Student: The site features a phenylalanine on a target helix, met by both a tyrosine and a tryptophan of our nanobody. The target is ArsD, the bacterial arsenical resistance operon repressor.

Target sequence: MKIEFYEPAMCCTTGLCGPSVDERLVRLNEDLRRLQAEEPGITVERYAINQRPFKFRDNADVYKLVTANGKKILPVTTVDGKVVKTRNYPSYDEMRAELDRGTHES

Starting nanobody: QVQLQESGGGLVQAGGSLRLSCAASGNSELLKILGWYRQAPGKEREFVAAIFEDGGAVYADSVKGRFTISRDNAKNTVYLQMNSLKPEDTAVYYCASGFGPYWGQGTQVTVSS

How do they fit together?

Tutor: All structures and outcomes here are computed, not measured. That residue is target Phe54, against binder framework residues Tyr37 and Trp103, numbered sequentially rather than by an antibody scheme. The binder's CDR1 loop meets target Thr67, CDR2 meets Ile49, Asn50, Val66, Gly70 and Lys71, and CDR3 meets Ile49, Pro53, Phe56 and Arg57. Every replacement is in the binder, and each candidate is built on and compared with the reference, the best design so far.

Student: Does Val58→Ala weaken binding?

Tutor: Yes, predicted binding drops sharply. Val58 in CDR2 rests against target Ile49 and Asn50, whereas the alanine candidate has no reliable placement. Losing two methyl groups probably removes useful nonpolar contact.

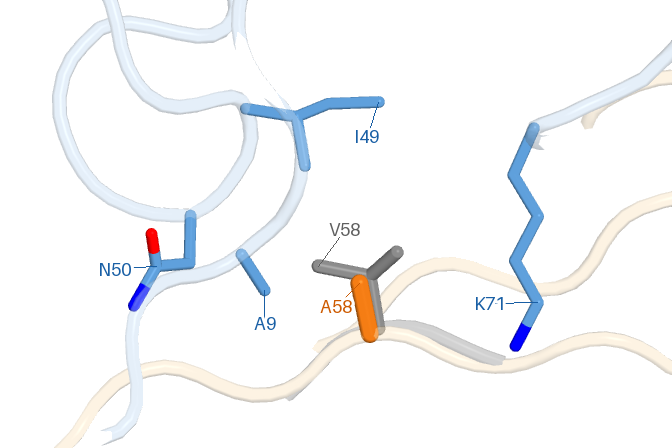
Val58→Ala near target Ile49, Asn50 and Lys71, with the old side chain gray, the new one orange and target residues blue. Only one of the repeated predictions is pictured each time, with dashes for its possible hydrogen bonds; the text counts only contacts that most of the models share.

Student: Would swapping the reference for Ala57→Ser improve our hit?

Tutor: No, it is predicted to be a lateral change. Either residue at this CDR2 position hydrogen-bonds to target Lys71 through its backbone, which may leave the side chain little to do.

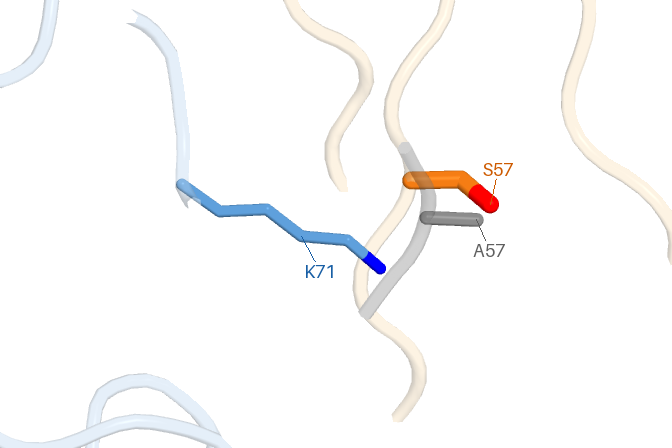
Ala57→Ser beside target Lys71.

Student: Is the target bound less tightly after Phe99→Leu?

Tutor: No, more tightly in the prediction, and this becomes the reference. Phe99 in CDR3 lies against target Ile49, Pro53 and Phe56, and leucine keeps Pro53 and Phe56. A smaller hydrophobic side chain may settle more easily here, though the contacts alone don't explain the gain.

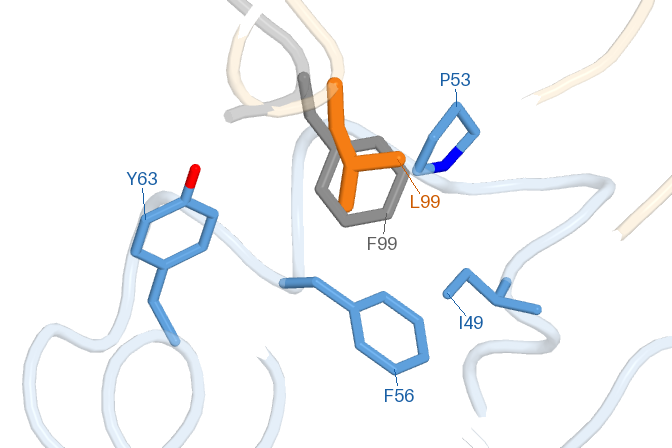
Phe99→Leu among target Ile49, Pro53, Phe56 and Tyr63.

Student: Is Tyr59→Arg harmful or helpful to the complex?

Tutor: Harmful, as modelled. Tyr59 in CDR2 only grazes target Asn50, and so does arginine. That leaves the loss unexplained, although the ring might support the binder's own structure.

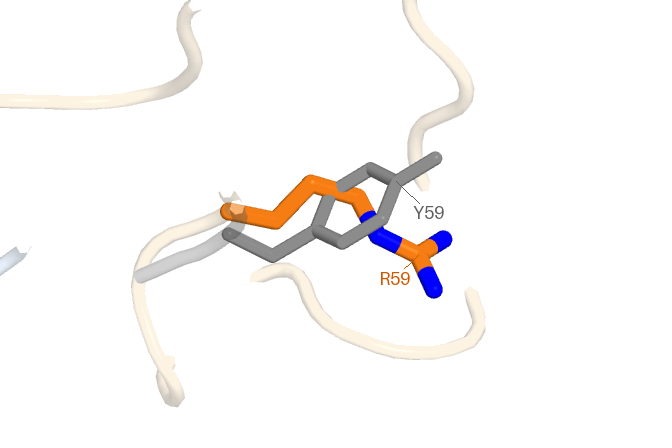
Tyr59→Arg, with no target residue close enough to draw.

Student: Does Phe52→Leu tend to improve or spoil binding?

Tutor: It is expected to spoil it badly. Phe52 in CDR2 nestles among target Ile49, Val66, Gly70 and Lys71, and with leucine no convincing complex emerges. Hydrophobicity alone seems insufficient, so this patch may need a broad, flat ring.

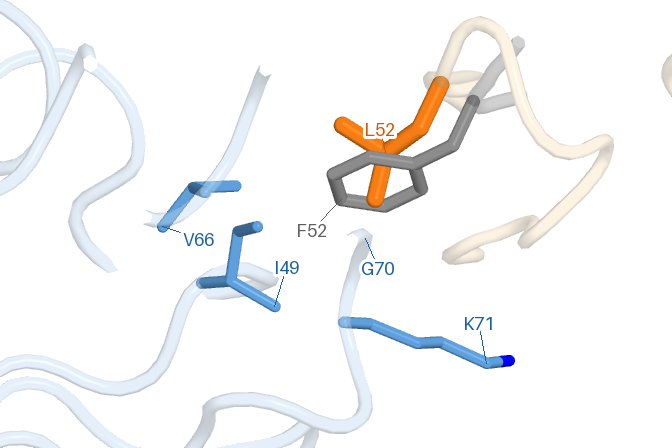
Phe52→Leu among target Ile49, Val66, Gly70 and Lys71.

Student: Should Lys32→Asn + Pro101→Lys be considered a gain-of-binding candidate?

Tutor: No, it loses a great deal of predicted binding. Position 32 in CDR1 still leans on target Thr67, position 101 in CDR3 still brushes target Arg57, and binder Leu99 even gains a backbone hydrogen bond to Arg57. These contacts don't account for the loss, and neither replacement can be blamed separately.

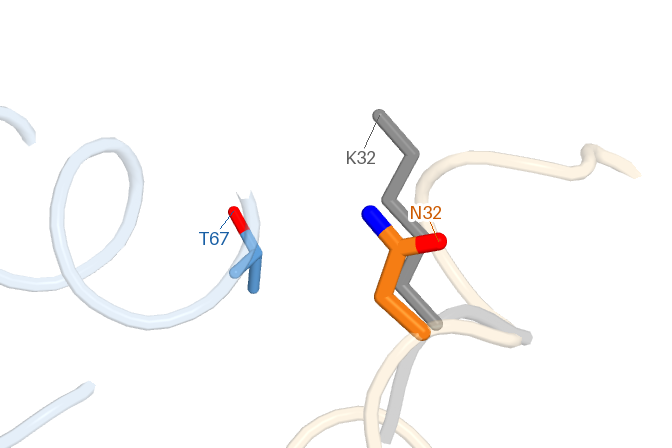
Lys32→Asn beside target Thr67.

Student: Does Lys32→Glu weaken binding?

Tutor: Yes, severely, according to the prediction. Lysine lies against target Thr67, but the glutamate candidate cannot be placed with confidence. Glutamate is shorter and oppositely charged, so lysine's reach, its charge or both may matter.

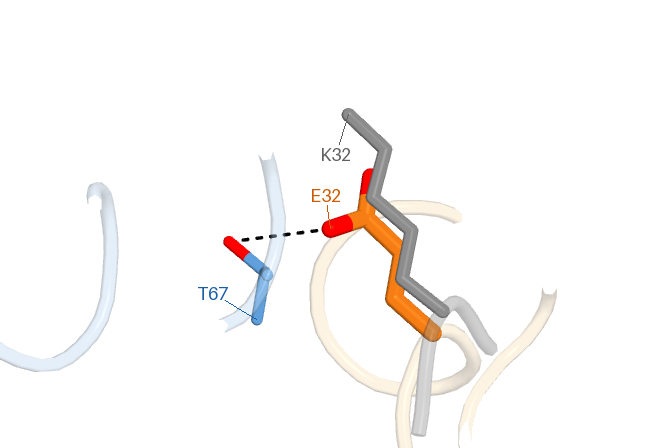
Lys32→Glu beside target Thr67.

Student: Would adopting Tyr59→Val improve our hit?

Tutor: No, it is a predicted setback. Valine skims target Asn50 just as tyrosine does, so the contacts offer no explanation. With both a charged and a small nonpolar substitute falling short, tyrosine may be helping to shape CDR2.

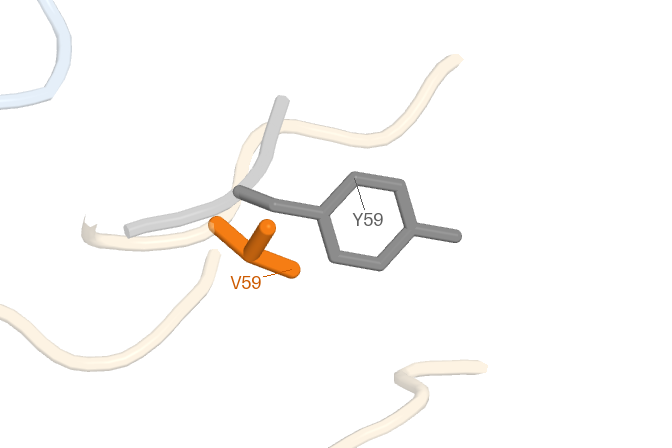
Tyr59→Val, with no target residue near enough to show.

Student: Is the target held less tightly after Phe52→Asp?

Tutor: Yes, far less tightly, as computed. The ring's fit against target Ile49, Val66, Gly70 and Lys71 gives way to an uncertain placement. Burying a short, charged side chain against a largely nonpolar surface is probably costly.

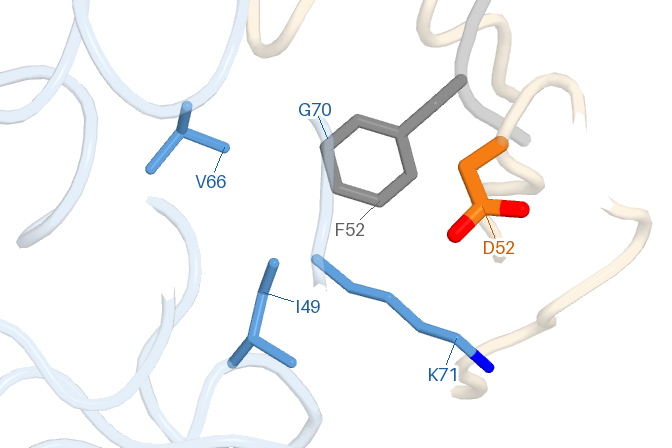
Phe52→Asp among target Ile49, Val66, Gly70 and Lys71.

Student: Does Phe52→Ile + Gly100→Ile harm or help the complex?

Tutor: It does great harm in the prediction. In the reference, Phe52 covers the patch around target Val66, while Gly100 in CDR3 lightly touches target Phe54 and Arg57. The candidate has no dependable pose, which could reflect the missing ring, a crowded CDR3 or both.

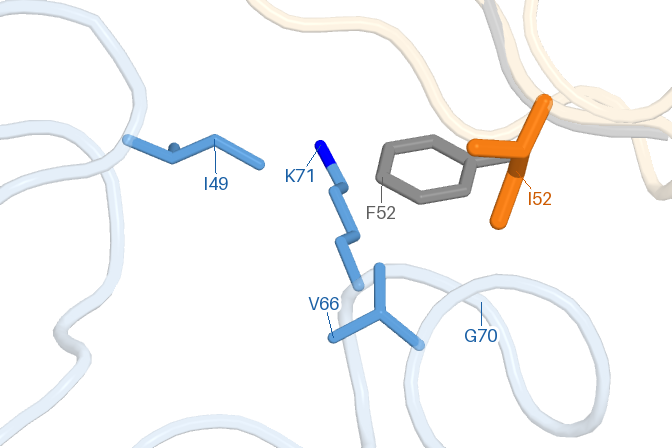
Phe52→Ile, laid onto the earlier design's pose, with target Ile49, Val66, Gly70 and Lys71.

Student: Is Phe52→Thr + Gly98→Trp likely to improve or spoil binding?

Tutor: It is predicted to spoil it severely. Threonine puts a small polar group in place of the ring beside target Val66, while tryptophan adds bulk in CDR3 where glycine just reaches target Arg57 and Tyr63. No trustworthy arrangement results, and either replacement could be responsible.

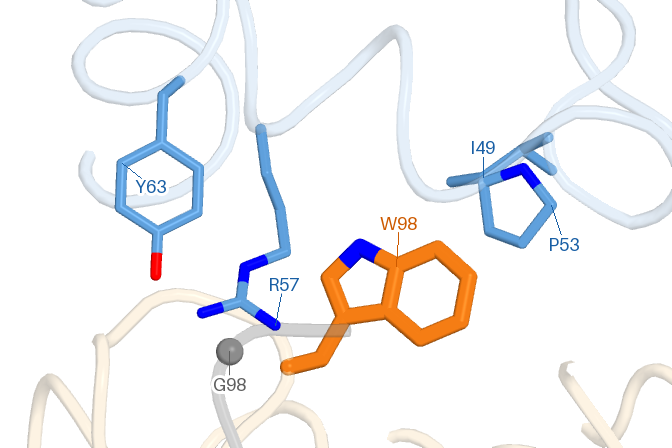
Gly98→Trp near target Ile49, Pro53, Arg57 and Tyr63.

Student: Does Phe52→Tyr count as a gain of binding?

Tutor: No, it is a large predicted loss. Tyrosine merely adds a hydroxyl to the ring that meets target Ile49, Val66, Gly70 and Lys71, yet the binder's placement becomes unreliable. Perhaps a polar group at the ring's tip finds neither room nor a partner.

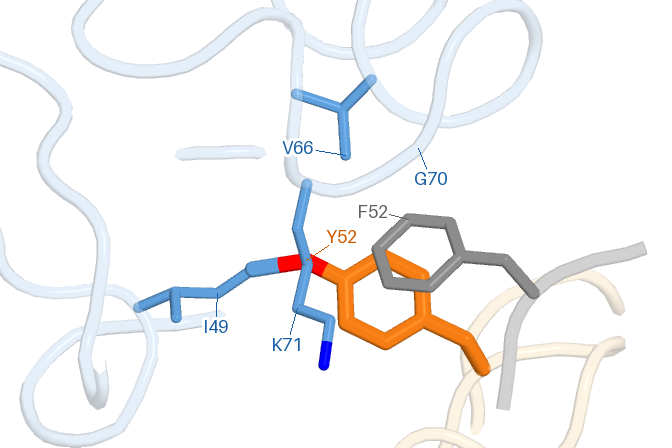
Phe52→Tyr among target Ile49, Val66, Gly70 and Lys71.

Student: Does Gly98→Phe weaken binding?

Tutor: Yes, modelled binding is much weaker. Glycine hardly touches target Arg57 and Tyr63, whereas phenylalanine lands on target Asn50. The binder shifts, and its Ile33 loses contact with target Thr67. This suggests that the original arrangement has no space for a large ring here.

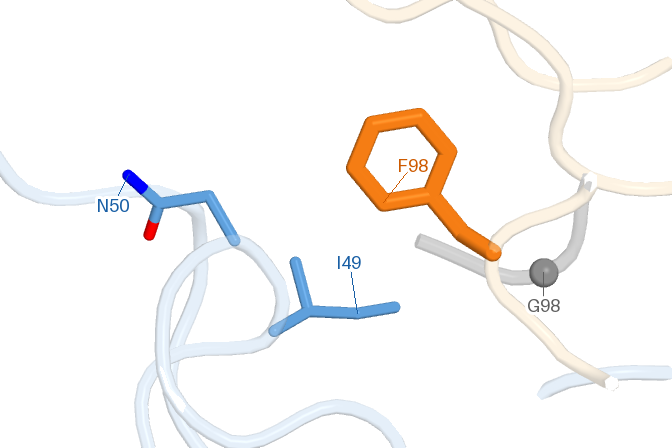
Gly98→Phe near target Ile49 and Asn50, with the old binder laid onto the new pose.

Student: Would Val58→Ser give us a better hit than the reference?

Tutor: No, a major setback is predicted. Valine sits against target Ile49 and Asn50, and serine, like alanine, leaves no credible pose. Both are smaller than valine, so its branched nonpolar bulk seems important in this reference.

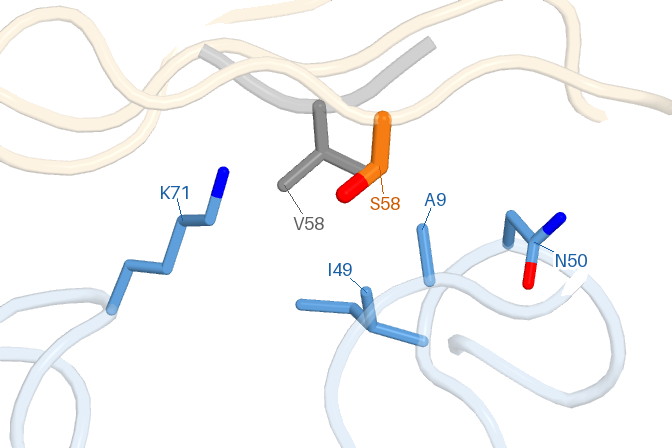
Val58→Ser near target Ala9, Ile49, Asn50 and Lys71.

Student: Is the target bound less tightly after Ile33→Met + Val58→Ser?

Tutor: Yes, much less tightly, by prediction. In the reference, Ile33 in CDR1 contacts target Tyr63 and Thr67, and Val58 contacts target Ile49 and Asn50. The candidate has no settled placement. Since Val58→Ser does that alone, we learn little about methionine.

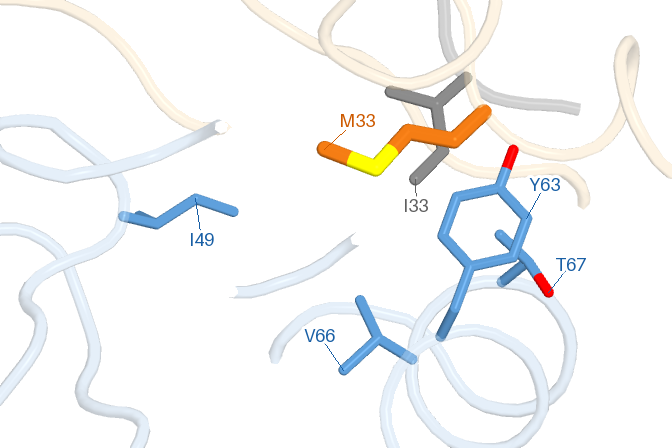
Ile33→Met near target Ile49, Tyr63, Val66 and Thr67.

Student: Is Leu30→Ser + Pro101→Lys harmful or helpful?

Tutor: Helpful, as modelled, and both join Leu99 in the reference. Leu30 in CDR1 grazes target Arg57, while serine makes no consistent contact. Pro101 also only grazes Arg57, but lysine lies along both it and target Tyr63. Its long hydrocarbon stem may suit that surface, and its charged tip may favor the aromatic ring. Still, neither replacement appears alone, and Pro101→Lys fares badly alongside Lys32→Asn, so the credit belongs to the pair.

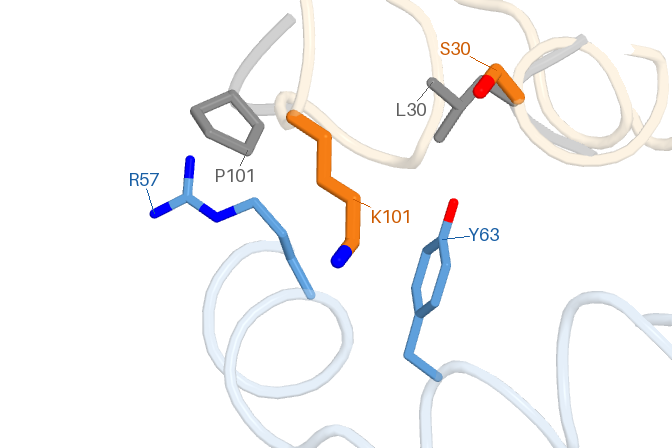
Leu30→Ser + Pro101→Lys with target Arg57 and Tyr63, the old binder laid onto the new pose.

Student: Does Phe52→Trp tend to improve or spoil binding?

Tutor: It improves predicted binding and is carried into the reference. Phenylalanine at this stage contacts target Val66, Gly70 and Lys71. Tryptophan keeps those, reaches target Ile49 and hydrogen-bonds to the backbone of Val66, although binder Val58 loses contact with target Ile49 and Asn50. The indole plausibly succeeds by combining a broad aromatic face with an NH donor that is better placed than tyrosine's hydroxyl.

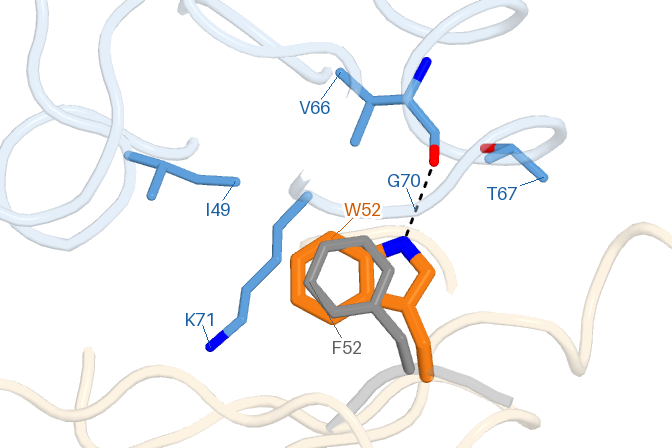
Phe52→Trp among target Ile49, Val66, Thr67, Gly70 and Lys71.

Student: Should Leu99→Phe be considered a gain of binding?

Tutor: No, it is predicted to be neutral, so leucine stays. Leu99 now only skims target Ile49, Pro53, Phe54, Phe56 and Arg57. Phenylalanine presses against target Ile49, Pro53, Phe56, Tyr63 and Val66, and its backbone hydrogen-bonds to Arg57. Binder Trp52 also gains contact with target Thr67, but binder Tyr59 loses its backbone hydrogen bond to target Asn50. These changes may offset one another, and leucine's earlier advantage apparently depends on its surroundings.

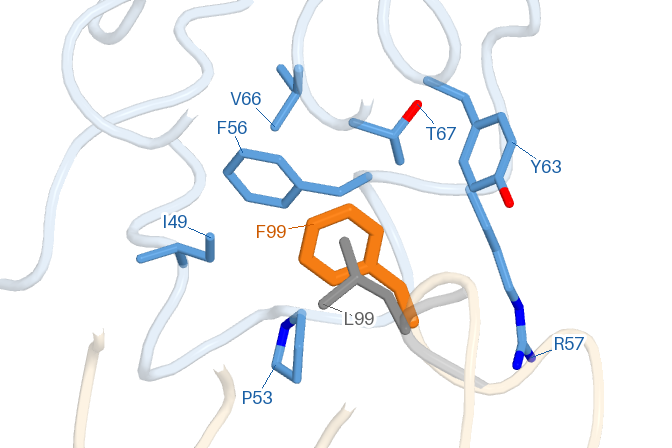
Leu99→Phe among target Ile49, Pro53, Phe56, Arg57, Tyr63 and Val66.

Student: Does Ala57→Phe weaken binding?

Tutor: No, predicted binding looks unaffected, and alanine stays. The backbone hydrogen bond to target Lys71 persists, as it does with serine. Small, polar and aromatic residues behave alike, suggesting that the main chain does the work.

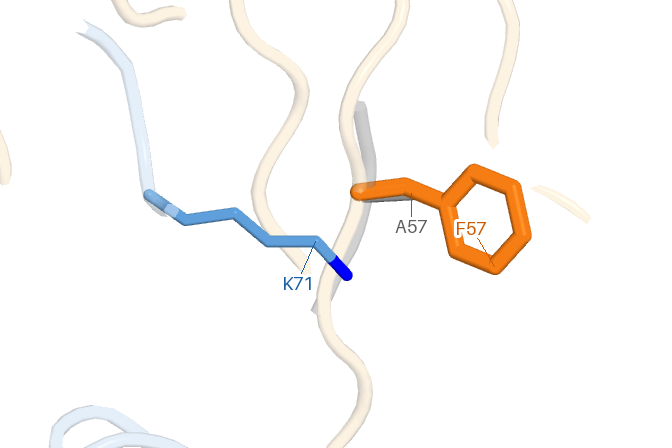
Ala57→Phe beside target Lys71.

Student: Which design is best overall?

Tutor: The one carrying Leu30→Ser + Phe52→Trp + Phe99→Leu + Pro101→Lys. It is predicted to bind far better than the start, and its interface is modelled with confidence.

Final sequence: QVQLQESGGGLVQAGGSLRLSCAASGNSESLKILGWYRQAPGKEREFVAAIWEDGGAVYADSVKGRFTISRDNAKNTVYLQMNSLKPEDTAVYYCASGLGKYWGQGTQVTVSS

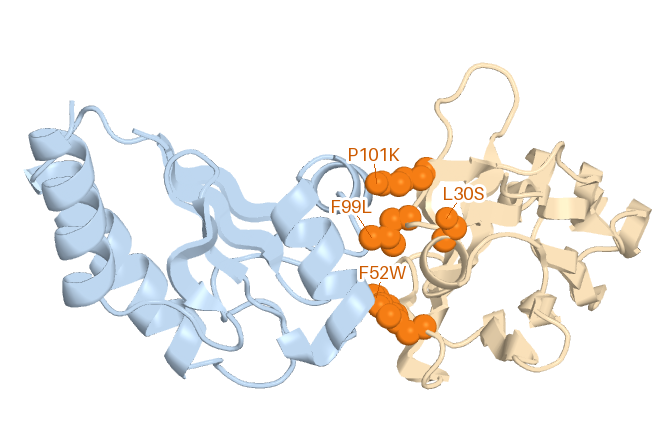
The whole final complex, with the target pale blue, the binder pale orange and side chains that differ from the start as orange spheres.

Student: What does this target want from a binder?

Tutor: The predictions favor tryptophan at binder position 52, covering target Ile49, Val66, Gly70 and Lys71 and hydrogen-bonding to the Val66 backbone. Phenylalanine comes next. They also favor keeping binder Lys32 against target Thr67, and pairing binder Ser30 with Lys101, which lies along target Arg57 and Tyr63. Position 99 takes hydrophobic leucine or, in the final setting, phenylalanine, while position 57 tolerates varied side chains.

The rest of the modelled interface places binder Ile33 on target Thr67 and the framework aromatics Tyr37, Phe47 and Trp103 around target Pro53 and Phe54, though no candidate isolates their contributions. The backbones of binder Ala57, Tyr59 and Gly100 hydrogen-bond to target Lys71, Asn50 and Arg57, respectively.

In the binder, the predictions argue against leucine, aspartate or tyrosine at 52, glutamate at 32, shrinking Val58, trading Tyr59 for arginine or valine, and putting a bulky ring in place of Gly98.